The target is a SKP1-like protein from Mesangiospermae, possibly a single domain of it.

Target sequence: MADNKTGKKITLKSSDGEEFHVPEAAAKLSQTICNLIEDDWDQGFIPLPNVTATILSKVIEYCKKHTEAEEASKKEKSEEGSSSTAQDSSKAPAESLNEFDKNFIEVEQATLFDLILAANYLSVKGLLDLSCQKVADMIKGKSPEEIRKHFNIKNDFSPEEEEEIRRENQWAFD

Starting minibinder sequence: MSALKEFIKRLKELLEKAAENKSLYPSVMKQAKELIEASPDVPEALKEAFKELIEEWEDNPADYSDIAKILAKLQ

Computed backbone of the complex, before any changes:
């Protein structure tokens, strides 16, 4: 009967055993978690064996911010449908969220790749798209030398070896 | 298993084979492009970035190991 005004909490357990108590609405940005809830997962917590506590806390931060922004946008529209003529100073929730996303994904490279893996495992589409776009931005428009330097990748071949390999492949050795 | 994880695994395996056997470079290039085009559930930004890398580096097969090293960070 009575609606839950405080929101239901879901307990998530990271691969290294840390527990996180997350608003259900935020947790449901993960389709994987949605599916577990629908399958009557009721073991007191949802284990996430592929996500460390450090990465999971960042995923939760993303999900909370996006859920809060979505709810704030709904409330704002229902109460102030025509009141604001924001020409420059007042921020729409979408603009503030864009700034959050840009800052959120400015992370160390190892963390970025871990976020991709976690967002994919948890099926958090917005985070997956955001993090993959960041990798794409790091790659596009760069020379091979710039990419090697950026990703800290050693070229295994000297310029002379690269030329030799190129010539060998032109002859299509079977 | 997710489409992204399968895509990363298969693309990395293809490029690793090319790095081990130079005669496979032309065939791996073709297979990698086909895999990218056949993976609709993988984020488009990522597919386009790797496709551009593969096409730009097509005449320099030594760079395939560099692409595989980027993919390994996603394993």
């Amino acid at each position: 009967m009575a609606d839950n005004k405080t929101g239901k909490k879901i307990t998530l357990k990271s691969s290294d055993g840390e527990e996180f108590h997350v608003p259900e609405a935020a947790a449901k940005l993960s389709q994987t978690i949605c599916n577990l809830i629908e399958d009557d997962w009721d073991q007191g917590f949802i284990p996430l064996p592929n996500v460390t506590a450090t990465i999971l806390s960042k995923v939760i931060e993303y999900c909370k911010k996006h859920t809060e922004a979505e709810e704030a946008s709904k409330k704002e529209k229902s109460e102030e449908g025509s009141s604001s003529t924001a020409q420059d100073s007042s921020k729409a929730p979408a603009e503030s969220l864009n700034e959050f996303d840009k800052n959120f994904i400015e992370v160390e490279q190892a963390t970025l790749f871990d976020l991709i893996l976690a967002a994919n495992y948890l099926s958090v589409k917005g985070l997956l798209d955001l993090s993959c776009q960041k990798v794409a931005d790091m790659i596009k428009g760069k020379s091979p030398e710039e990419i090697r330097k950026h990703f800290n990748i050693k070229n295994d071949f000297s310029p002379e070896e690269e030329e030799e390999i190129r010539r060998e492949n032109q002859w299509a050795f079977d | 298993m997710s489409a992204l994880k399968e895509f990363i695994k298969r693309l990395k395996e293809l490029l690793e084979k090319a790095a081990e056997n130079k005669s496979l470079y032309p065939s791996v290039m073709k297979q990698a492009k086909e895999l990218i085009e056949a993976s609709p559930d993988v984020p488009e930004a990522l597919k386009e970035a790797f496709k551009e890398l593969i096409e730009e580096w097509e005449d320099n097969p030594a760079d395939y190991s560099d692409i595989a090293k980027i993919l390994a960070k996603l394993q």

Every structure and every change in binding described here is a computed prediction, and none has been measured.

The first mutant swaps K to P at position 22, in the binder's second helix. Under this swap, predicted affinity for the target goes up. The old lysine only grazes the target's I165, E168 and N169, and the proline just brushes N169, so the contacts do not explain the gain. Proline restricts the backbone and is often comfortable near the start of a helix, so it may help the binder hold its shape. P22 is carried forward.

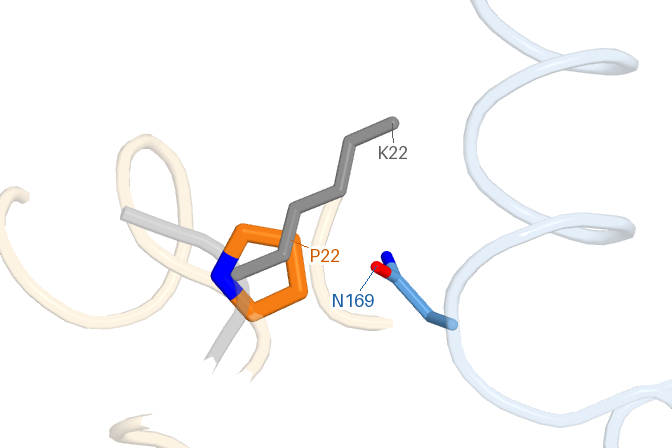
K to P at position 22 beside the target's N169, with the old binder laid onto the new pose; in the close-ups the old side chain is gray, the new one orange and target residues blue. Here and below, any dashes link polar atoms that lie close in one sampled model; the text goes by what most predictions agree on, which may be fewer bonds.

Next comes L to Q at position 46, in the third helix. Following this swap, the binder is expected to bind far less tightly than the best design so far. The leucine rests against the target's C132 and V135, both largely nonpolar, whereas the glutamine mutant cannot be placed on the target with any confidence. Glutamine is of similar size, but its amide needs hydrogen-bond partners, and this greasy patch probably offers little to replace the water it would give up. L46 stays.

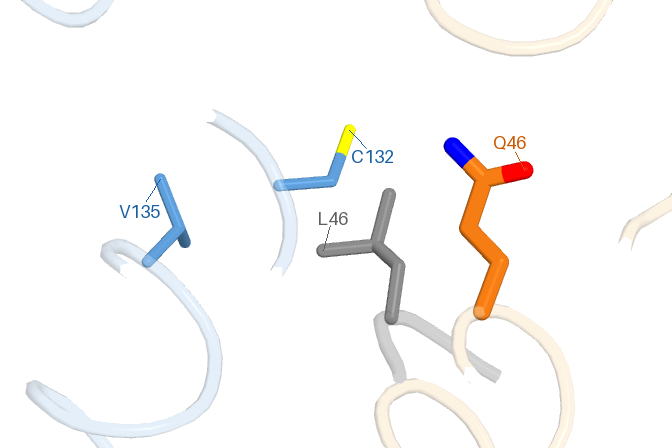
L to Q at position 46, with the mutant laid onto the earlier design's pose beside the target's C132 and V135.

In the fourth helix, the next mutant changes L to F at position 74. For the binder in complex with the target, this is predicted to be an affinity-enhancing change. The leucine touches the target's F113 and I116, and the phenylalanine keeps both while reaching on to V135. Next door, the binder's K73 picks up a hydrogen bond to the target's Q109. A reasonable reading is that the larger ring fills hydrophobic space that leucine leaves open. F74 joins the best design so far.

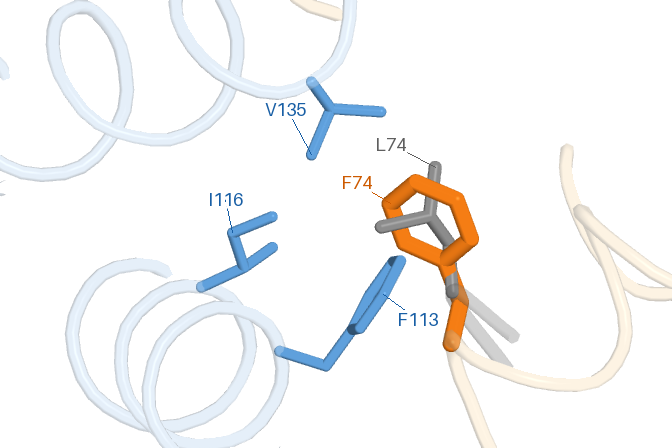
L to F at position 74, with the target's F113, I116 and V135.

Two swaps now arrive together: K to M at position 5, in the first helix, and E to I at position 58, in a loop. With this pair, modelled binding improves. The lysine scarcely reaches the target's L117, while methionine, flexible and uncharged, settles against it. At position 58, the glutamate's faint contact with the target's F173 disappears, and isoleucine finds no lasting partner. The new hydrophobic contact is a tempting explanation, but neither swap is tested alone, so neither can claim the credit. Both are kept.

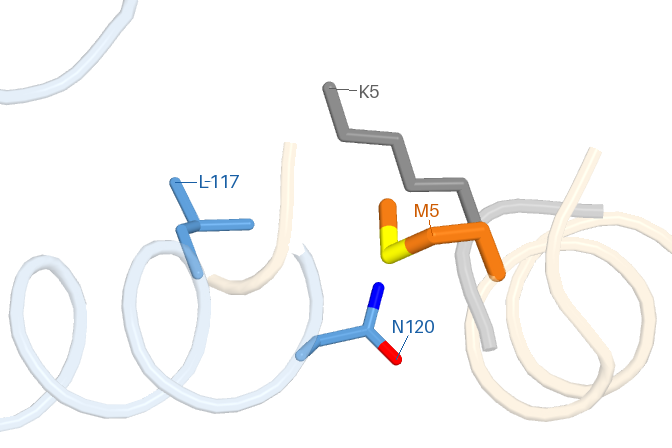
K to M at position 5, with the target's L117 and N120.

The following mutant returns to L to Q at position 46, now in the updated binder. Taken on its own, the swap again appears in the prediction to disfavor binding strongly. The leucine still lies against the target's C132 and V135, and glutamine again leaves the model without a trustworthy complex. The gains made elsewhere do not make up for it, which suggests that this nonpolar contact is central to the interface. The leucine is retained.

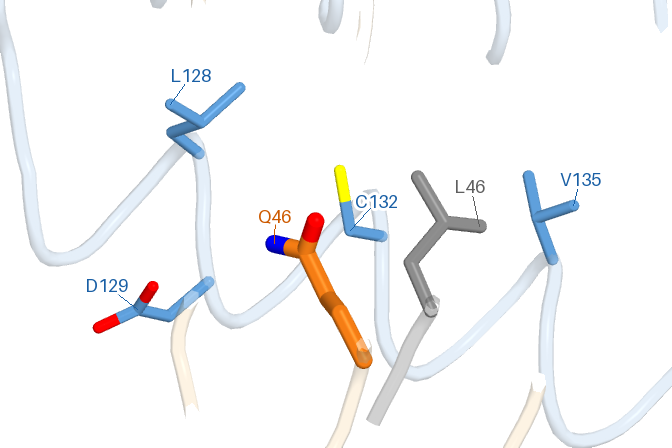
L to Q at position 46, laid onto the earlier design's pose near the target's L128, D129, C132 and V135.

The next pair is S to L at position 2, in the loop that begins the binder, and A to F at position 49, in the third helix. Together they are a large predicted loss for binding. The serine hydrogen-bonds to the target's N120, which leucine merely skims. The alanine sits against the target's A136, and phenylalanine spreads to V135, I139 and F151 as well.

That sounds like better packing until you look at the rest of the binder: L46 loses the target's V135, F50 loses I139, and D63 loses P144. The ring may be wedging apart surfaces that already fit, although the change at position 2 could also contribute. Judge a larger side chain by what it displaces as well as by what it touches. Neither swap is kept.

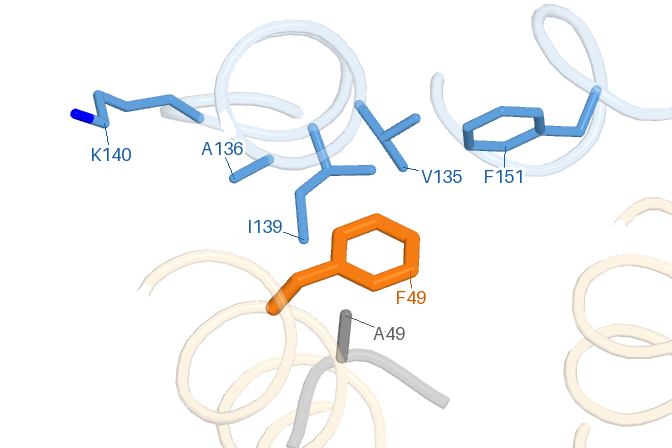
A to F at position 49, with the target's V135, A136, I139, K140 and F151.

Back in the first helix, a mutant tries M to Y at position 5. Under this swap, computed affinity holds about steady. Tyrosine keeps the methionine's contact with the target's L117 and adds one with N120. Either side chain seems able to cover L117, and the extra reach brings no clear benefit. The best design so far keeps M5.

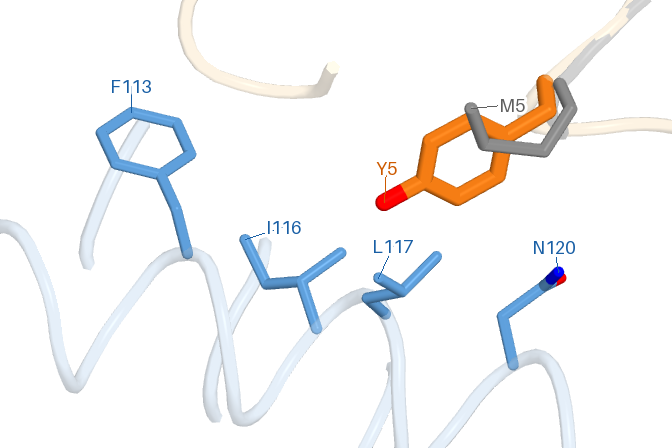
M to Y at position 5, with the target's F113, I116, L117 and N120.

The next mutant combines L to D at position 53, in the third helix, with F to Y at position 74. Following these swaps, the binder is predicted to hold the target far less tightly. Beforehand, L53 nestles against the target's I139 and I147, and F74 against F113 and I116. Afterwards there is no reliable bound arrangement to inspect. Both swaps bring polar groups to hydrophobic surfaces, and burying aspartate's charge is usually costlier than burying tyrosine's hydroxyl, but this mutant cannot separate the two. Both are dropped.

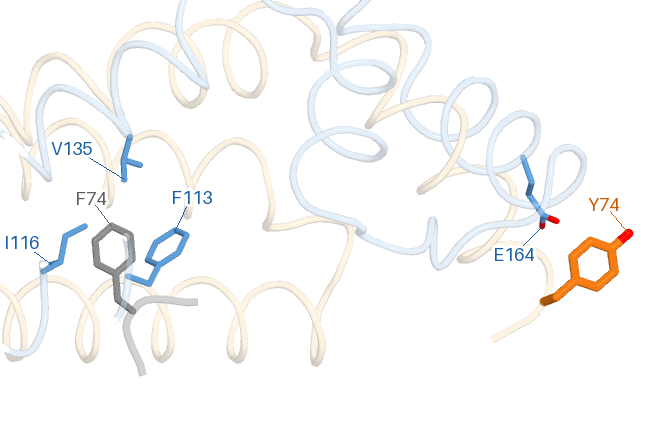
F to Y at position 74, laid onto the earlier design's pose with the target's F113, I116, V135 and E164.

Then comes S to N at position 2, by itself. In the modelled complex, this is a roughly affinity-neutral change. The serine's hydrogen bond to the target's N120 gives way to a glancing contact. The bond therefore seems to be worth little, perhaps because water can serve equally well near the end of a chain. This also points suspicion at F49 in the earlier pair, though asparagine is an imperfect stand-in for leucine. S2 remains.

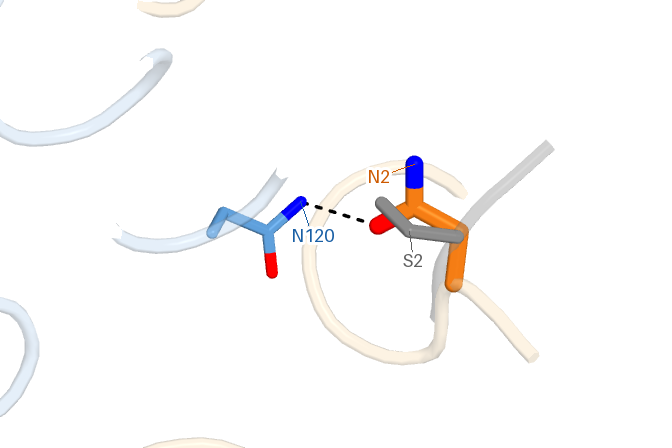
S to N at position 2, beside the target's N120.

In the third helix, the next swap is A to Q at position 45. With it, predicted binding weakens. Alanine lies against the target's Q133, and glutamine keeps that contact while adding a hydrogen bond to the backbone of the target's D129. The contacts alone do not account for the loss. Possibly, pinning down a long side chain and stripping away its water costs more than the new bond returns. A45 is kept.

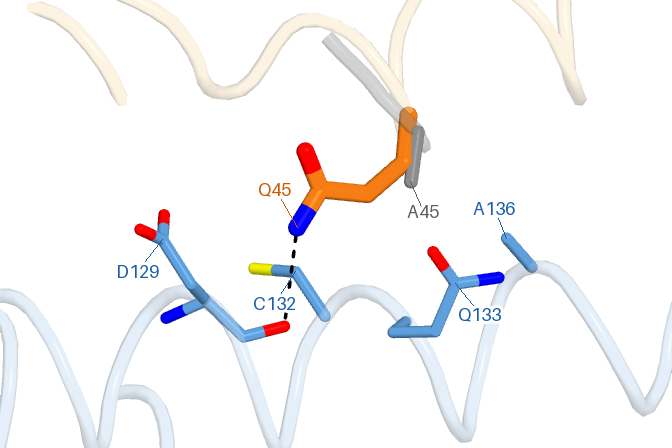
A to Q at position 45, with the target's D129, C132, Q133 and A136.

Both swaps in the next mutant fall in the fourth helix: A to F at position 62 and I to Q at position 70. Taken together, they appear to disfavor binding heavily in the model. A62 originally meets the target's F157, and I70 tucks against I147 and F151, but the mutant's placement is too uncertain to give new contacts. A ring may crowd the alanine's spot, an amide may suit the isoleucine's hydrophobic surroundings poorly, or both may be true. Neither goes forward.

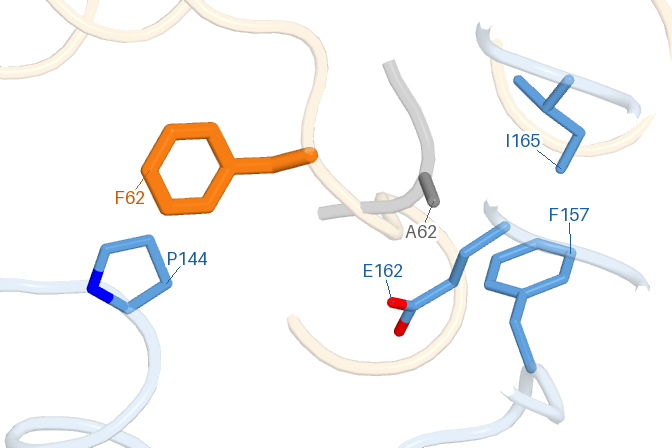
A to F at position 62, laid onto the earlier design's pose with the target's P144, F157, E162 and I165.

Another mutant pairs L to F at position 4, in the first helix, with D to F at position 63, in the fourth. The pair is a predicted gain for binding. L4 touches the target's N120, whereas F4 also reaches I116, L128 and C132, a mostly nonpolar surface well suited to a ring.

At position 63, both side chains meet the target's P144. Removing the aspartate gives up a salt bridge to the target's R148, but it also takes a negative charge away from the target's negatively charged E162. Wider packing and relief of repulsion could each help, and their shares are unknown. F4 and F63 are both carried forward.

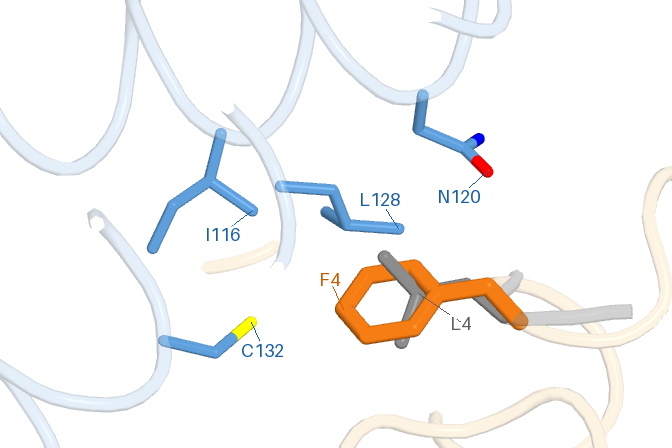
L to F at position 4, with the target's I116, N120, L128 and C132.

Next are W to Y at position 57, in the third helix, and N to E at position 60, in the loop after it. Under these swaps, expected affinity stays about level. Tyrosine preserves the tryptophan's contact with the target's P144 and adds a hydrogen bond to the backbone of K142. The asparagine hardly meets P144, while glutamate forms a salt bridge with the target's R166. These polar links may do little more than replace bonds to water, or the two swaps may offset each other. The best design so far is unchanged.

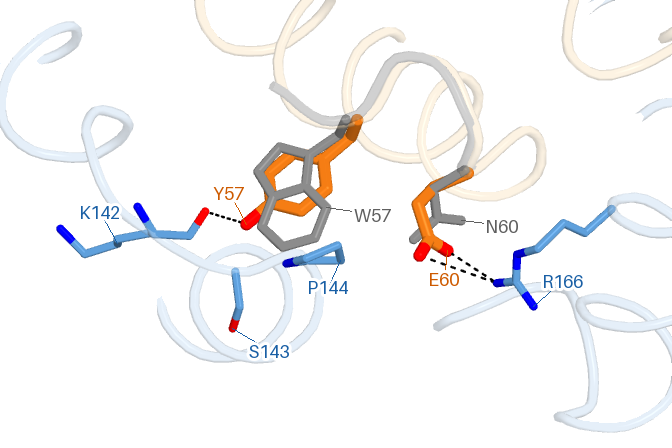
W to Y at position 57 and N to E at position 60, with the target's K142, S143, P144 and R166.

The following mutant has A to E at position 45 and F to L at position 74. After these swaps, the binder is predicted to bind less tightly. Glutamate touches the target's Q133, just as alanine does, and gains no new partner. Leucine keeps the target's F113 and I116 but falls short of V135. Since phenylalanine has already outperformed leucine here, the reversal probably accounts for some of the loss, and the glutamate's own effect stays unresolved. A45 and F74 remain.

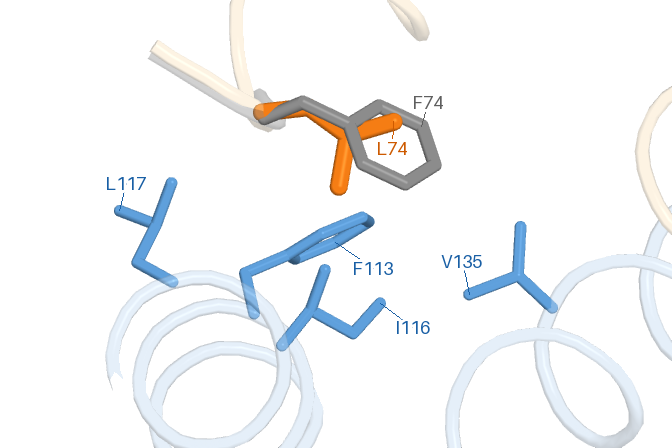
F to L at position 74, with the target's F113, I116, L117 and V135.

Now A to V at position 19, in the first helix, comes with K to R at position 47, in the third. For the binder in complex with the target, this combination is computed to be about affinity-neutral. Valine turns the alanine's slight touch on the target's F157 into firmer contact, apparently too small an addition to matter. Neither lysine nor arginine at position 47 engages the target consistently. The swaps are not adopted.

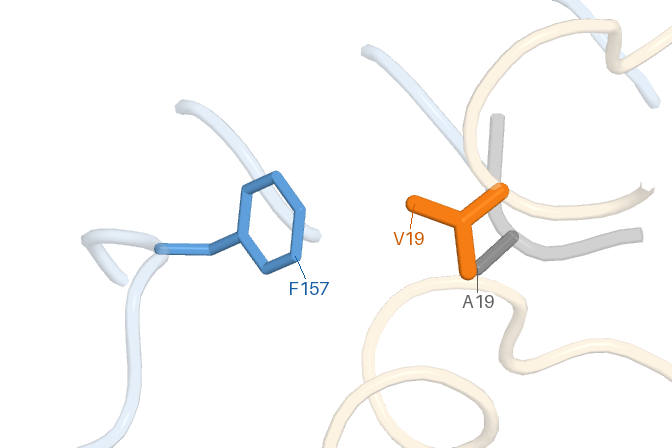
A to V at position 19, beside the target's F157.

In the second helix, a mutant swaps K to L at position 33. With this swap, predicted binding holds roughly steady. Neither side chain makes lasting contact with the target, so the added hydrophobicity presumably has nothing there to work on. K33 stays.

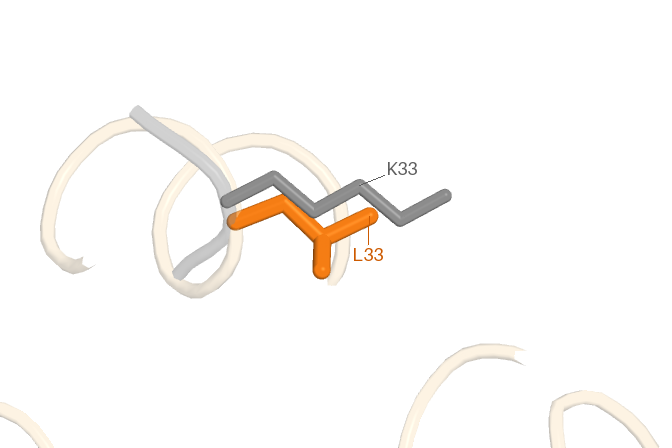
K to L at position 33, with no target residue close enough to be drawn.

The best design overall carries F4, M5, P22, I58, F63 and F74. It is predicted to bind far better than the starting design, and its interface is modelled with confidence.

Final sequence: MSAFMEFIKRLKELLEKAAENPSLYPSVMKQAKELIEASPDVPEALKEAFKELIEEWIDNPAFYSDIAKILAKFQ

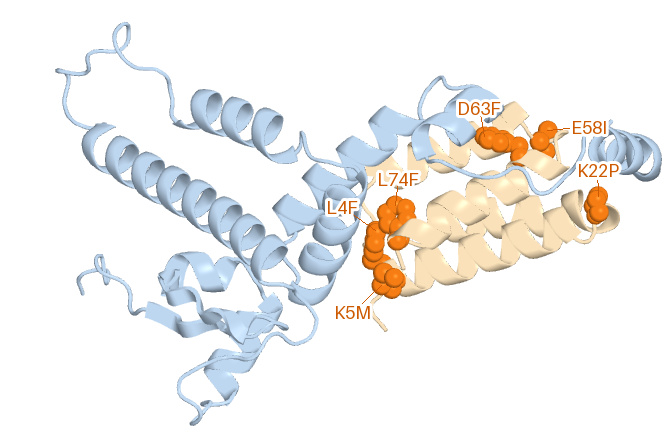
The whole final complex, with the target in pale blue, the binder in pale orange and the side chains that differ from the start as orange spheres.

The predictions favor a binder that covers this target's hydrophobic helical surface with closely fitting nonpolar side chains. The clearest cases are leucine at binder position 46, against the target's C132 and V135, and phenylalanine at 74, against F113, I116 and V135. The binder's F50, L53 and I70 continue that cover over the target's I139, I147 and F151, though the support for L53 and I70 comes from paired swaps and F50 is untested. Also favored, each as part of a pair, are phenylalanine at binder positions 4 and 63 and methionine at 5, where tyrosine does about as well. Proline is preferred to lysine at 22.

Small side chains look best at binder position 45 and, less certainly, at 49 and 62. Around the hydrophobic center, the modelled complex keeps salt bridges from the binder's E52, D66 and K69 to the target's K140, R148 and D156 respectively, though no swap tests them. The predictions argue against putting polar or charged groups into that center, against bulk that displaces neighboring contacts, and against assuming that an extra hydrogen bond or salt bridge will improve binding.